The target is a phage tail assembly protein from Stappiaceae.

Target sequence: MAKPKSKDVKLEFPVEHDGREISVLTIRRMRAGDSLIAEGVESQAEAGFALLAELAGQPIEVIKALDLDDFAAASEAMASQMGKQSRALMKAMKQSDEAASPGGI

Starting minibinder: SVLAIAAELKRRVEERLRRYREKGISRLGEVIVVVVTPIFIIRLIERAEGETEEEHRRRMESKLRIIDEFLEKLAREARQ

Folding the sequences together gives this model.
């Protein structure tokens, strides 16, 4: 009935690490204990890399080597699996983008 | 530059997290902000056509206001 859900993110720009090519990240759902990963890091960016690396089961060096478009896709996959509060914050942030560019395209 | 704007946004988010921890923000709230913020930093790197540096900075401040409102809500709920 209740099975864990993960999301695959196909990389547009595969990453080579230790002689292996990584072309897909499989990002598992976040658990309550995973929040402890952020406690030991100095900066927001490093905490984000560490969290994504843990959920993807990859060394942090792989995450740091991602193309920015692939990093954004992986981050969105992670955020979408964190629950209602994460989705609500993402929605509010996207709505502010729409309000901020009434004449721009 | 867009990298300077992204770095400033990251710095301000971290400062806000430090301030809100004293108000009782939950660990989950902190993690949510840490995860969601990079998504929008990446979008802020690409300045919109015709957008000035000041307009770009205002977009960053708007994002920070939304984060502040989210954190304040979580802090209020934690006190209940």
């Amino acid at each position: 009935m209740a099975k864990p859900k993960s999301k695959d993110v196909k990389l547009e720009f595969p990453v080579e690490h230790d002689g292996r090519e990584i072309s897909v990240l499989t990002i598992r759902r976040m658990r309550a204990g995973d929040s402890l990963i952020a406690e030991g890091v100095e900066s927001q960016a490093e905490a984000g890399f560490a969290l994504l690396a843990e959920l993807a089961g990859q060394p942090i060096e792989v995450i740091k080597a991602l193309d920015l478009d692939d990093f954004a896709a992986a981050s969105e996959a992670m955020a979408s699996q964190m629950g209602k509060q994460s989705r609500a914050l993402m929605k509010a942030m996207k709505q502010s983008d729409e309000a901020a560019s009434p004449g721009g395209i | 530059s867009v990298l300077a704007i992204a770095a400033e946004l990251k710095r301000r988010v971290e400062e806000r997290l430090r301030r809100y921890r004293e108000k009782g923000i939950s660990r989950l709230g902190e993690v949510i902000v840490v995860v969601v913020t990079p998504i929008f930093i990446i979008r802020l790197i690409e300045r919109a056509e015709g957008e000035t540096e000041e307009e770009h900075r205002r977009r960053m401040e708007s994002k920070l206001r939304i984060i502040d409102e989210f954190l304040e809500k979580l802090a209020r709920e934690a006190r209940q």

All structures here are computed models of the binder with its target, and every binding outcome is a prediction drawn from them, with nothing measured.

Round 1 makes the swap I66Q in the binder's third helix, where the isoleucine packs against target A92 and M93. The predicted effect is strongly negative, and the starting design stays. The variant has no reliable pose, so its contacts cannot be read. A polar amide is probably a poor substitute for a branched hydrocarbon against these nonpolar side chains.

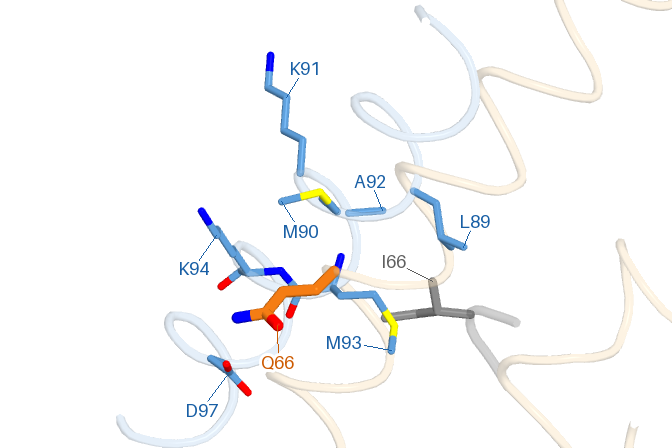
I66Q laid onto the earlier pose near target L89, A92 and M93, with the old side chain gray, the new one orange and target residues blue. Throughout, dashed lines are the polar contacts of just the one model drawn; the discussion ignores those that don't recur across predictions.

Round 2 tries V31F/F70Y. Binder V31, in the second helix, touches target M30, S35 and M82, while F70, in the third, rests on target Q85 and L89. The pair is inferior by the score and is dropped. F31 reaches target A38 but loses M82, and Y70 keeps target L89 while hydrogen bonding to Q85. The rigid ring at 31 may fit poorly, or the hydroxyl at 70 may be costly to bury; the two cannot be separated.

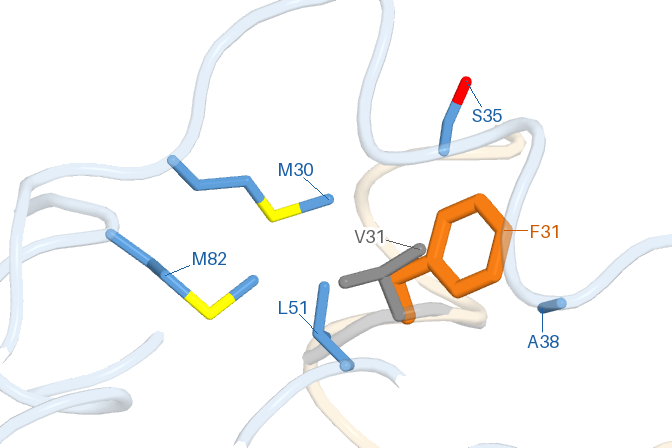
V31F among target M30, S35, A38, L51 and M82.

Round 3 is P38N, replacing a proline in the middle of the second helix that leans on target F71. Predicted affinity increases greatly, and this becomes the best design so far. N38 itself holds no steady contact, but binder L28 now meets target M30, and binder R27 and R59 gain hydrogen bonds to the target backbone, while V31 and V34 lose some packing. Proline lacks a backbone NH and tends to bend helices, so removing it plausibly lets the main binding helix settle differently.

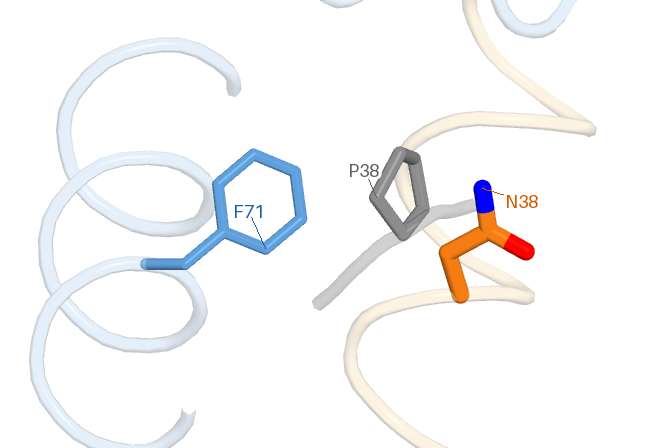
P38N beside target F71.

Round 4 makes K10R in the first helix, where the lysine at this stage has no lasting contact with the target. The swap is predicted to be harmless but brings no gain, and it is not kept. Arginine finds no partner either, as might be expected when one long cation replaces another away from the interface.

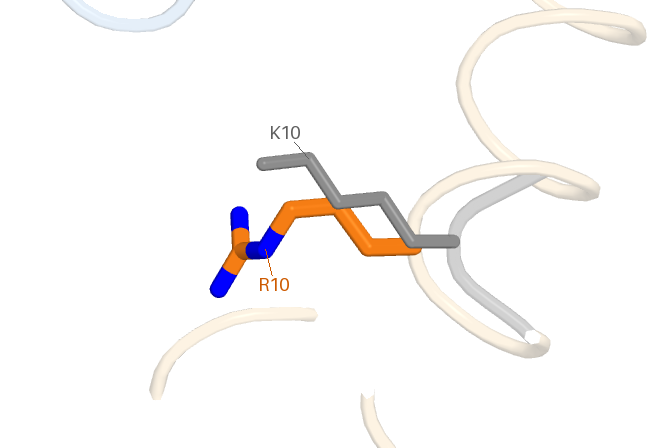
K10R, with no target residue close enough to be drawn.

Round 5 combines G29V/E46D, both in the second helix. G29 makes no steady contact, and E46 sits near the like charge of target D69. The predicted effect is positive, and both swaps are carried forward. V29 still has no firm partner and D46 remains near target D69, though binder V31 picks up target A47. These contacts explain little. Replacing a flexible glycine may steady the helix, or the shorter acid may alter the repulsion, but neither is tested alone.

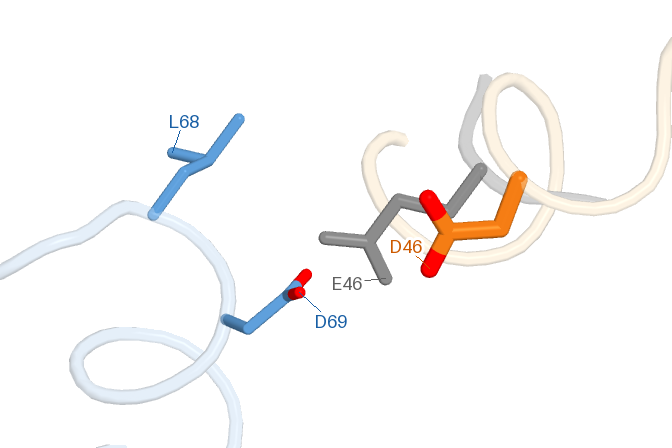
E46D near target L68 and D69.

Round 6 brings V31L/I42A/D46S/E54A. Along the second helix, V31 touches target A47, I42 packs on target L68 and A72, and D46 faces target D69; E54, in the third helix, has no steady contact. The set is superior by the score and becomes the best design so far. L31 lies against target S35 and A38, A42 meets target F71, and A54 stays clear. S46 packs on target L68 and hydrogen bonds to D69, and binder N38 now reaches F71 as well. Trading charge repulsion for a hydrogen bond is an attractive explanation, although the gain belongs to the whole set.

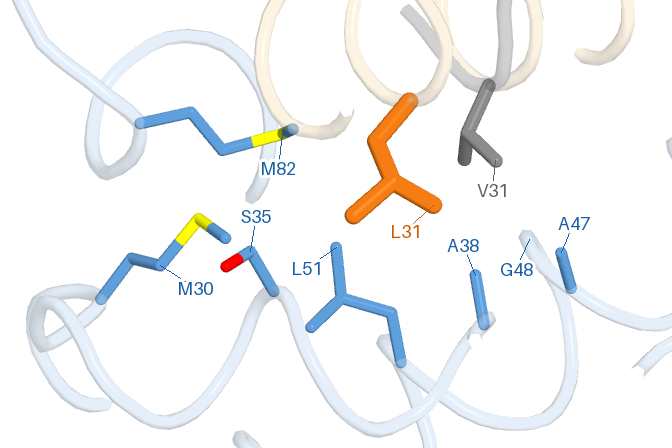
V31L among target M30, S35, A38, A47, L51 and M82.

Round 7 tests E14S/R59E. E14, in the first helix, grazes target Q44, and R59, in the third, forms a salt bridge with target D97. Predicted affinity is essentially unchanged, and the pair is left behind. S14 hydrogen bonds to target Q44, while E59 has no steady partner. Either the bridge from 59 is dispensable or the new bond offsets its loss.

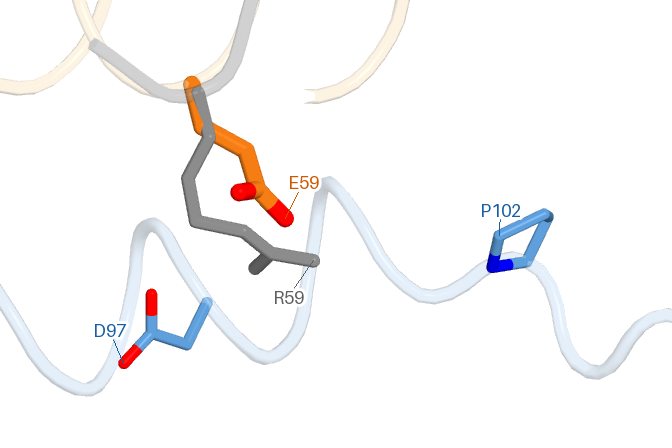
R59E near target D97 and P102.

Round 8 makes K63E in the third helix. The lysine packs on target M93, hydrogen bonds to that residue's backbone and pairs with target D97. This swap is predicted to be very harmful and is discarded. No dependable pose emerges. Glutamate cannot donate the hydrogen bond and would bring a negative charge toward target D97, which likely undoes an important anchor.

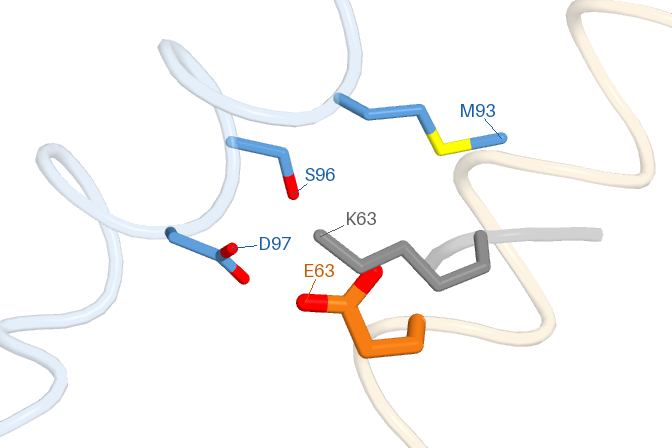
K63E laid onto the earlier pose beside target M93, S96 and D97.

Round 9 tries V29L/S46D/F70L/L74F. V29 brushes target Q85, S46 engages target L68 and D69, F70 covers target Q85 and L89, and L74, also in the third helix, touches Q85. Predicted affinity decreases sharply, so none is kept. D46 puts an acid back beside target D69, L70 retains only target L89, F74 stays on target Q85, and L29 has no stable contact. Renewed repulsion would agree with round 6, but losing the ring at 70 could matter too.

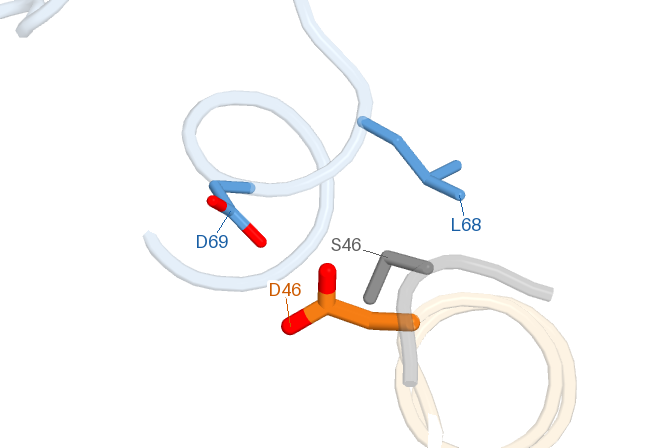
S46D next to target L68 and D69.

Round 10 is I5V/E14D/V34I/L74A. I5, in the first helix, has no steady contact, and E14 only skims target Q44. V34, in the second helix, packs on that same glutamine, and L74 on target Q85. The predicted effect is neutral, and the best design so far stands. V5, D14 and I34 behave much like their predecessors, while A74 no longer reaches the target, suggesting that the contact from 74 contributes little.

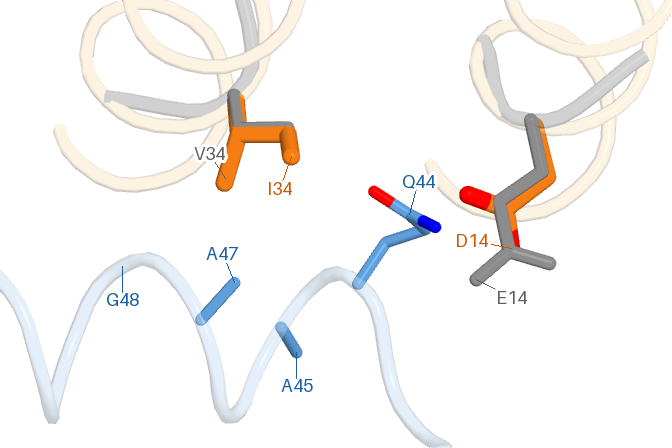
V34I and E14D around target Q44, A45, A47 and G48.

Round 11 makes I66Y, at the isoleucine that still sits against target A92 and M93. The variant is far inferior by the score and is set aside. The model cannot place it with confidence. Tyrosine offers plenty of nonpolar surface, but it is bulky and has a polar tip. Together with the glutamine result, this suggests a site that needs a compact, fully nonpolar side chain.

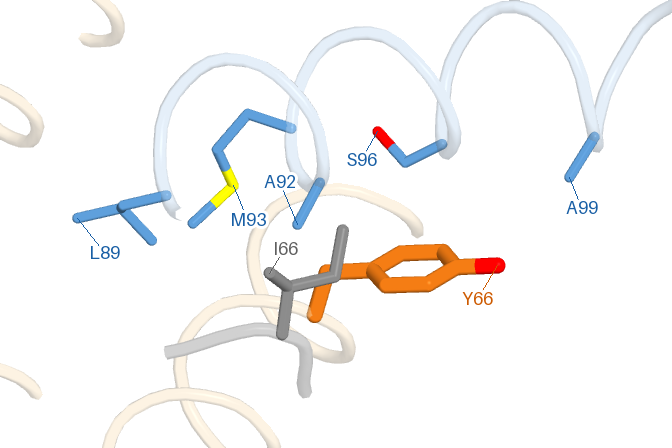
I66Y laid onto the earlier pose near target L89, A92, M93 and S96.

Round 12 joins L28R/V34I/E51T/H56Q. L28, early in the second helix, packs on target M30, and V34 on target Q44. E51, in a loop, grazes target P102, and H56, in the third helix, has no steady partner. The score barely distinguishes this variant from the best design so far, which is retained. R28 gives up target M30 for a hydrogen bond to the backbone of target M82, perhaps an even trade. I34 keeps target Q44, and neither T51 nor Q56 engages the target.

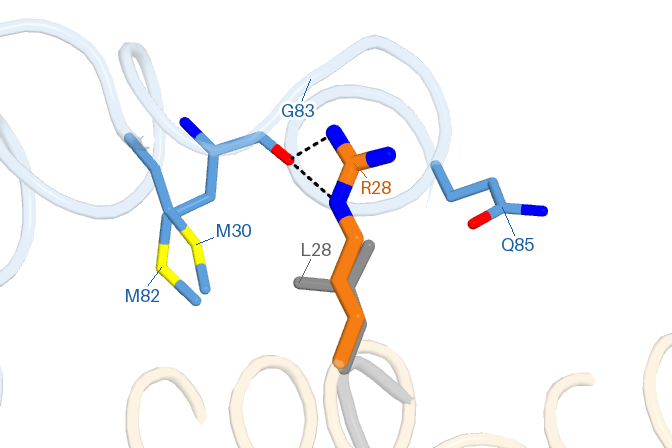
L28R near target M30, M82, G83 and Q85.

Round 13 makes I39K in the second helix, where isoleucine touches target S75, E76 and M90. The swap is predicted to be harmless, without an advantage, and is not adopted. K39 packs along target A72, E76 and M90 and forms a salt bridge with E76, but binder R43 loses its own bridge to that glutamate. The lysine's hydrocarbon stem seems to preserve packing while its charge merely takes over an existing pairing.

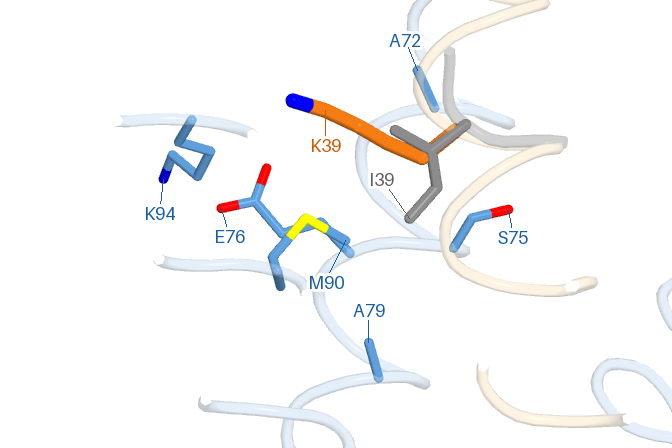
I39K among target A72, S75, E76 and M90.

Round 14 tries L28F/V29F/V36I/I67E. L28 rests on target M30 and V29 lightly touches target Q85. V36, in the second helix, packs on target L89, M90 and M93, and I67, in the third, also meets M93. The predicted effect is strongly negative, and the set is rejected. With no trustworthy pose, the cause is uncertain. An acid at 67, against target methionine, is a chemical suspect, though added bulk at the other positions could contribute.

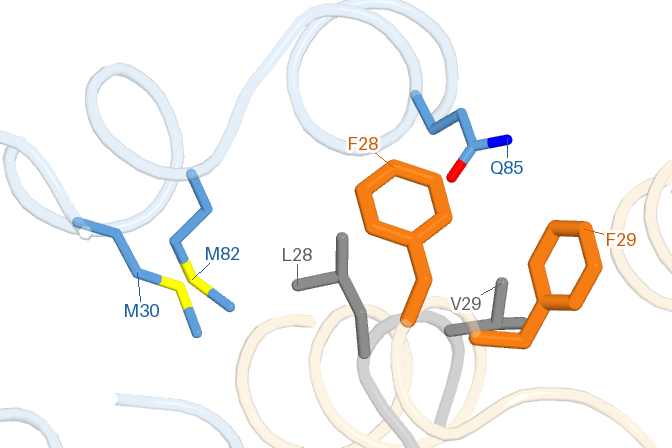
L28F and V29F laid onto the earlier pose near target M30, M82 and Q85.

Round 15 pairs L28F/V36F, replacing the leucine on target M30 and the valine on target L89, M90 and M93. Predicted affinity holds about level, and neither swap is kept. F28 spans target M30 and M82, while F36 loses target M93 but adds A79, S86 and I105. Both sites appear to have room for a ring, without net benefit. This also makes L28F a less likely cause of the drop in round 14.

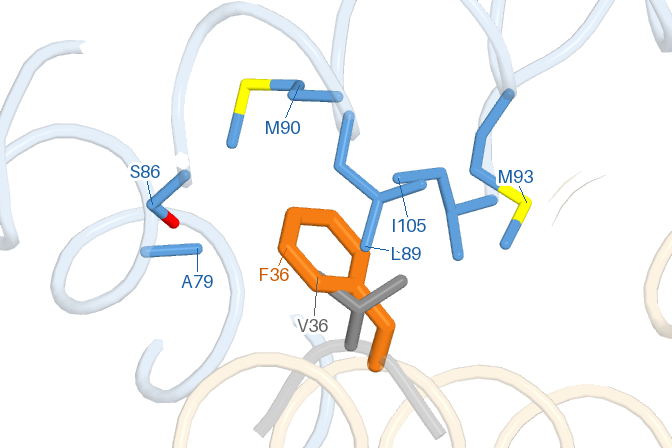
V36F among target A79, S86, L89, M90, M93 and I105.

Round 16 takes E51T alone, at the loop glutamate that just reaches target P102. The predicted effect is negligible, so E51 stays. Threonine makes no lasting contact, as in round 12, and the brush with the target's tail probably adds little.

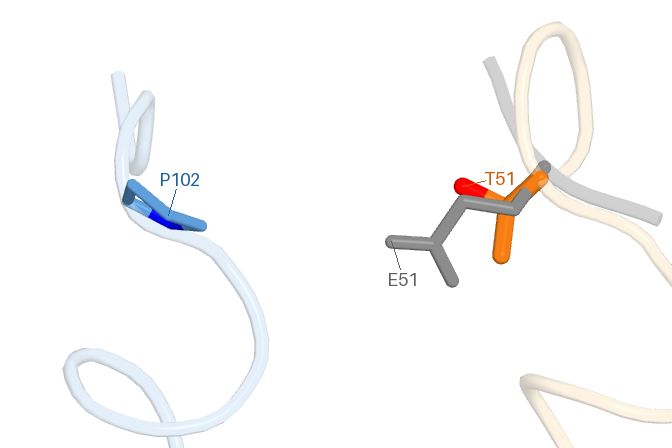
E51T near target P102.

Round 17 makes E30H in the second helix, where the glutamate is in marginal contact with target Q44. The variant is about equal by the score and is not carried forward. H30 has no steady partner, suggesting that the interface does not rely on this acid.

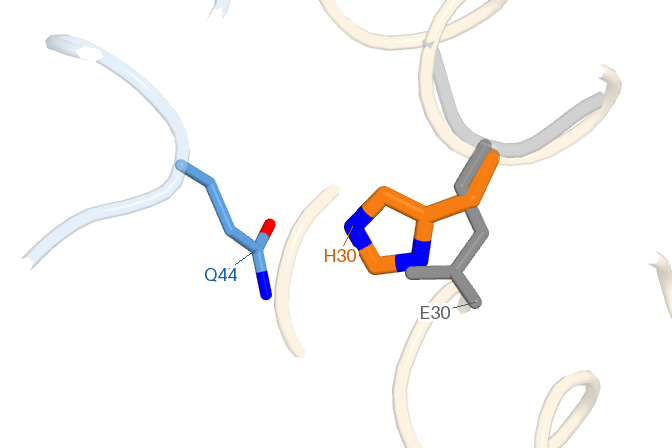
E30H near target Q44.

Round 18 is R21H, at a first-helix arginine that also skims target Q44. Predicted affinity hardly moves, and R21 remains. The shorter histidine does not hold on to the target, and so faint a contact was probably worth little.

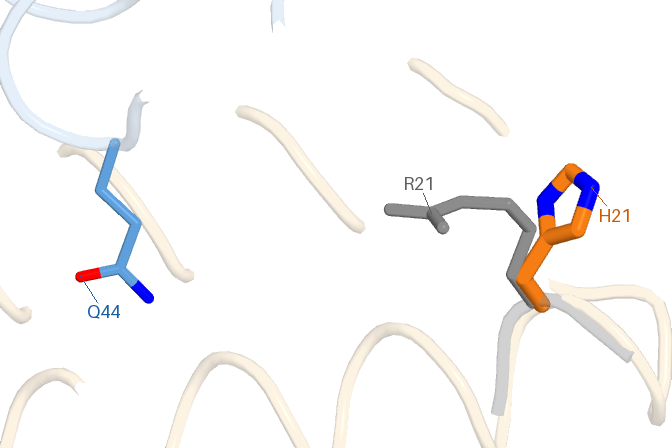
R21H near target Q44.

Round 19 combines N38V/R59N. N38 packs on target F71, and R59 pairs with target D97. The pair is predicted to be harmful and is dropped. V38 still touches target F71, but N59 only grazes target D97, and binder K63 exchanges its hydrogen bond to the backbone of target M93 for one to S96. Since losing R59 was tolerated in round 7, suspicion falls on the branched valine, which may seat the helix less well than asparagine, but neither swap is isolated.

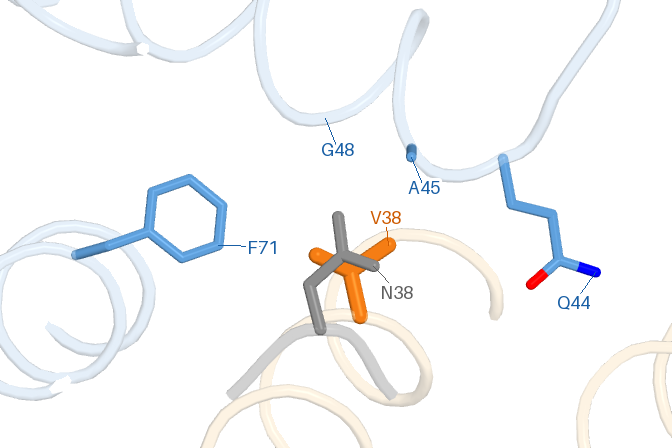
N38V near target Q44, A45, G48 and F71.

The best design overall comes from round 6. It carries G29V/V31L/P38N/I42A/E46S/E54A relative to the start, is far superior to it by the score, and has a confidently predicted interface.

Final sequence: SVLAIAAELKRRVEERLRRYREKGISRLVELIVVVVTNIFIARLISRAEGETEAEHRRRMESKLRIIDEFLEKLAREARQ

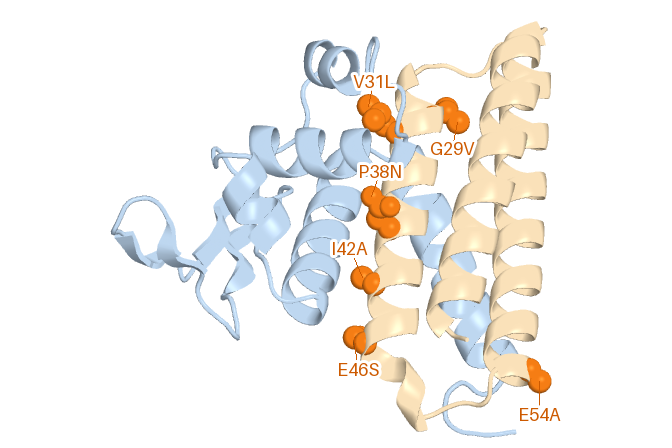
The whole final complex, with the target pale blue, the binder pale orange and the side chains that differ from the start as orange spheres.

The predictions favor a binder whose second and third helices present mostly nonpolar side chains to this methionine-rich target. Binder L28 and L31 cover target M30, S35 and A38, while binder I32, V35, V36 and I39 lie along the target stretch from S75 to M93. Rings at 28 and 36, or lysine at 39, are tolerated without gain. Opposite target F71, asparagine at 38 is preferred, and replacing proline there is the clearest single improvement. Near target L68 and D69, the favored design has a small, neutral hydrogen-bonding residue at 46, though that evidence comes from combined swaps.

On the third helix, the predictions favor compact, nonpolar isoleucine at 66 against target A92 and M93, and lysine at 63 to reach both target M93 and D97. Binder I67 and F70 complete this patch and are best left hydrophobic, although neither is changed alone. The first helix and the loop position 51 show little sensitivity to the swaps tried. The things to avoid are proline at 38, polar or bulky residues at 66, an acid at 63 and, less certainly, acids at 46 and 67.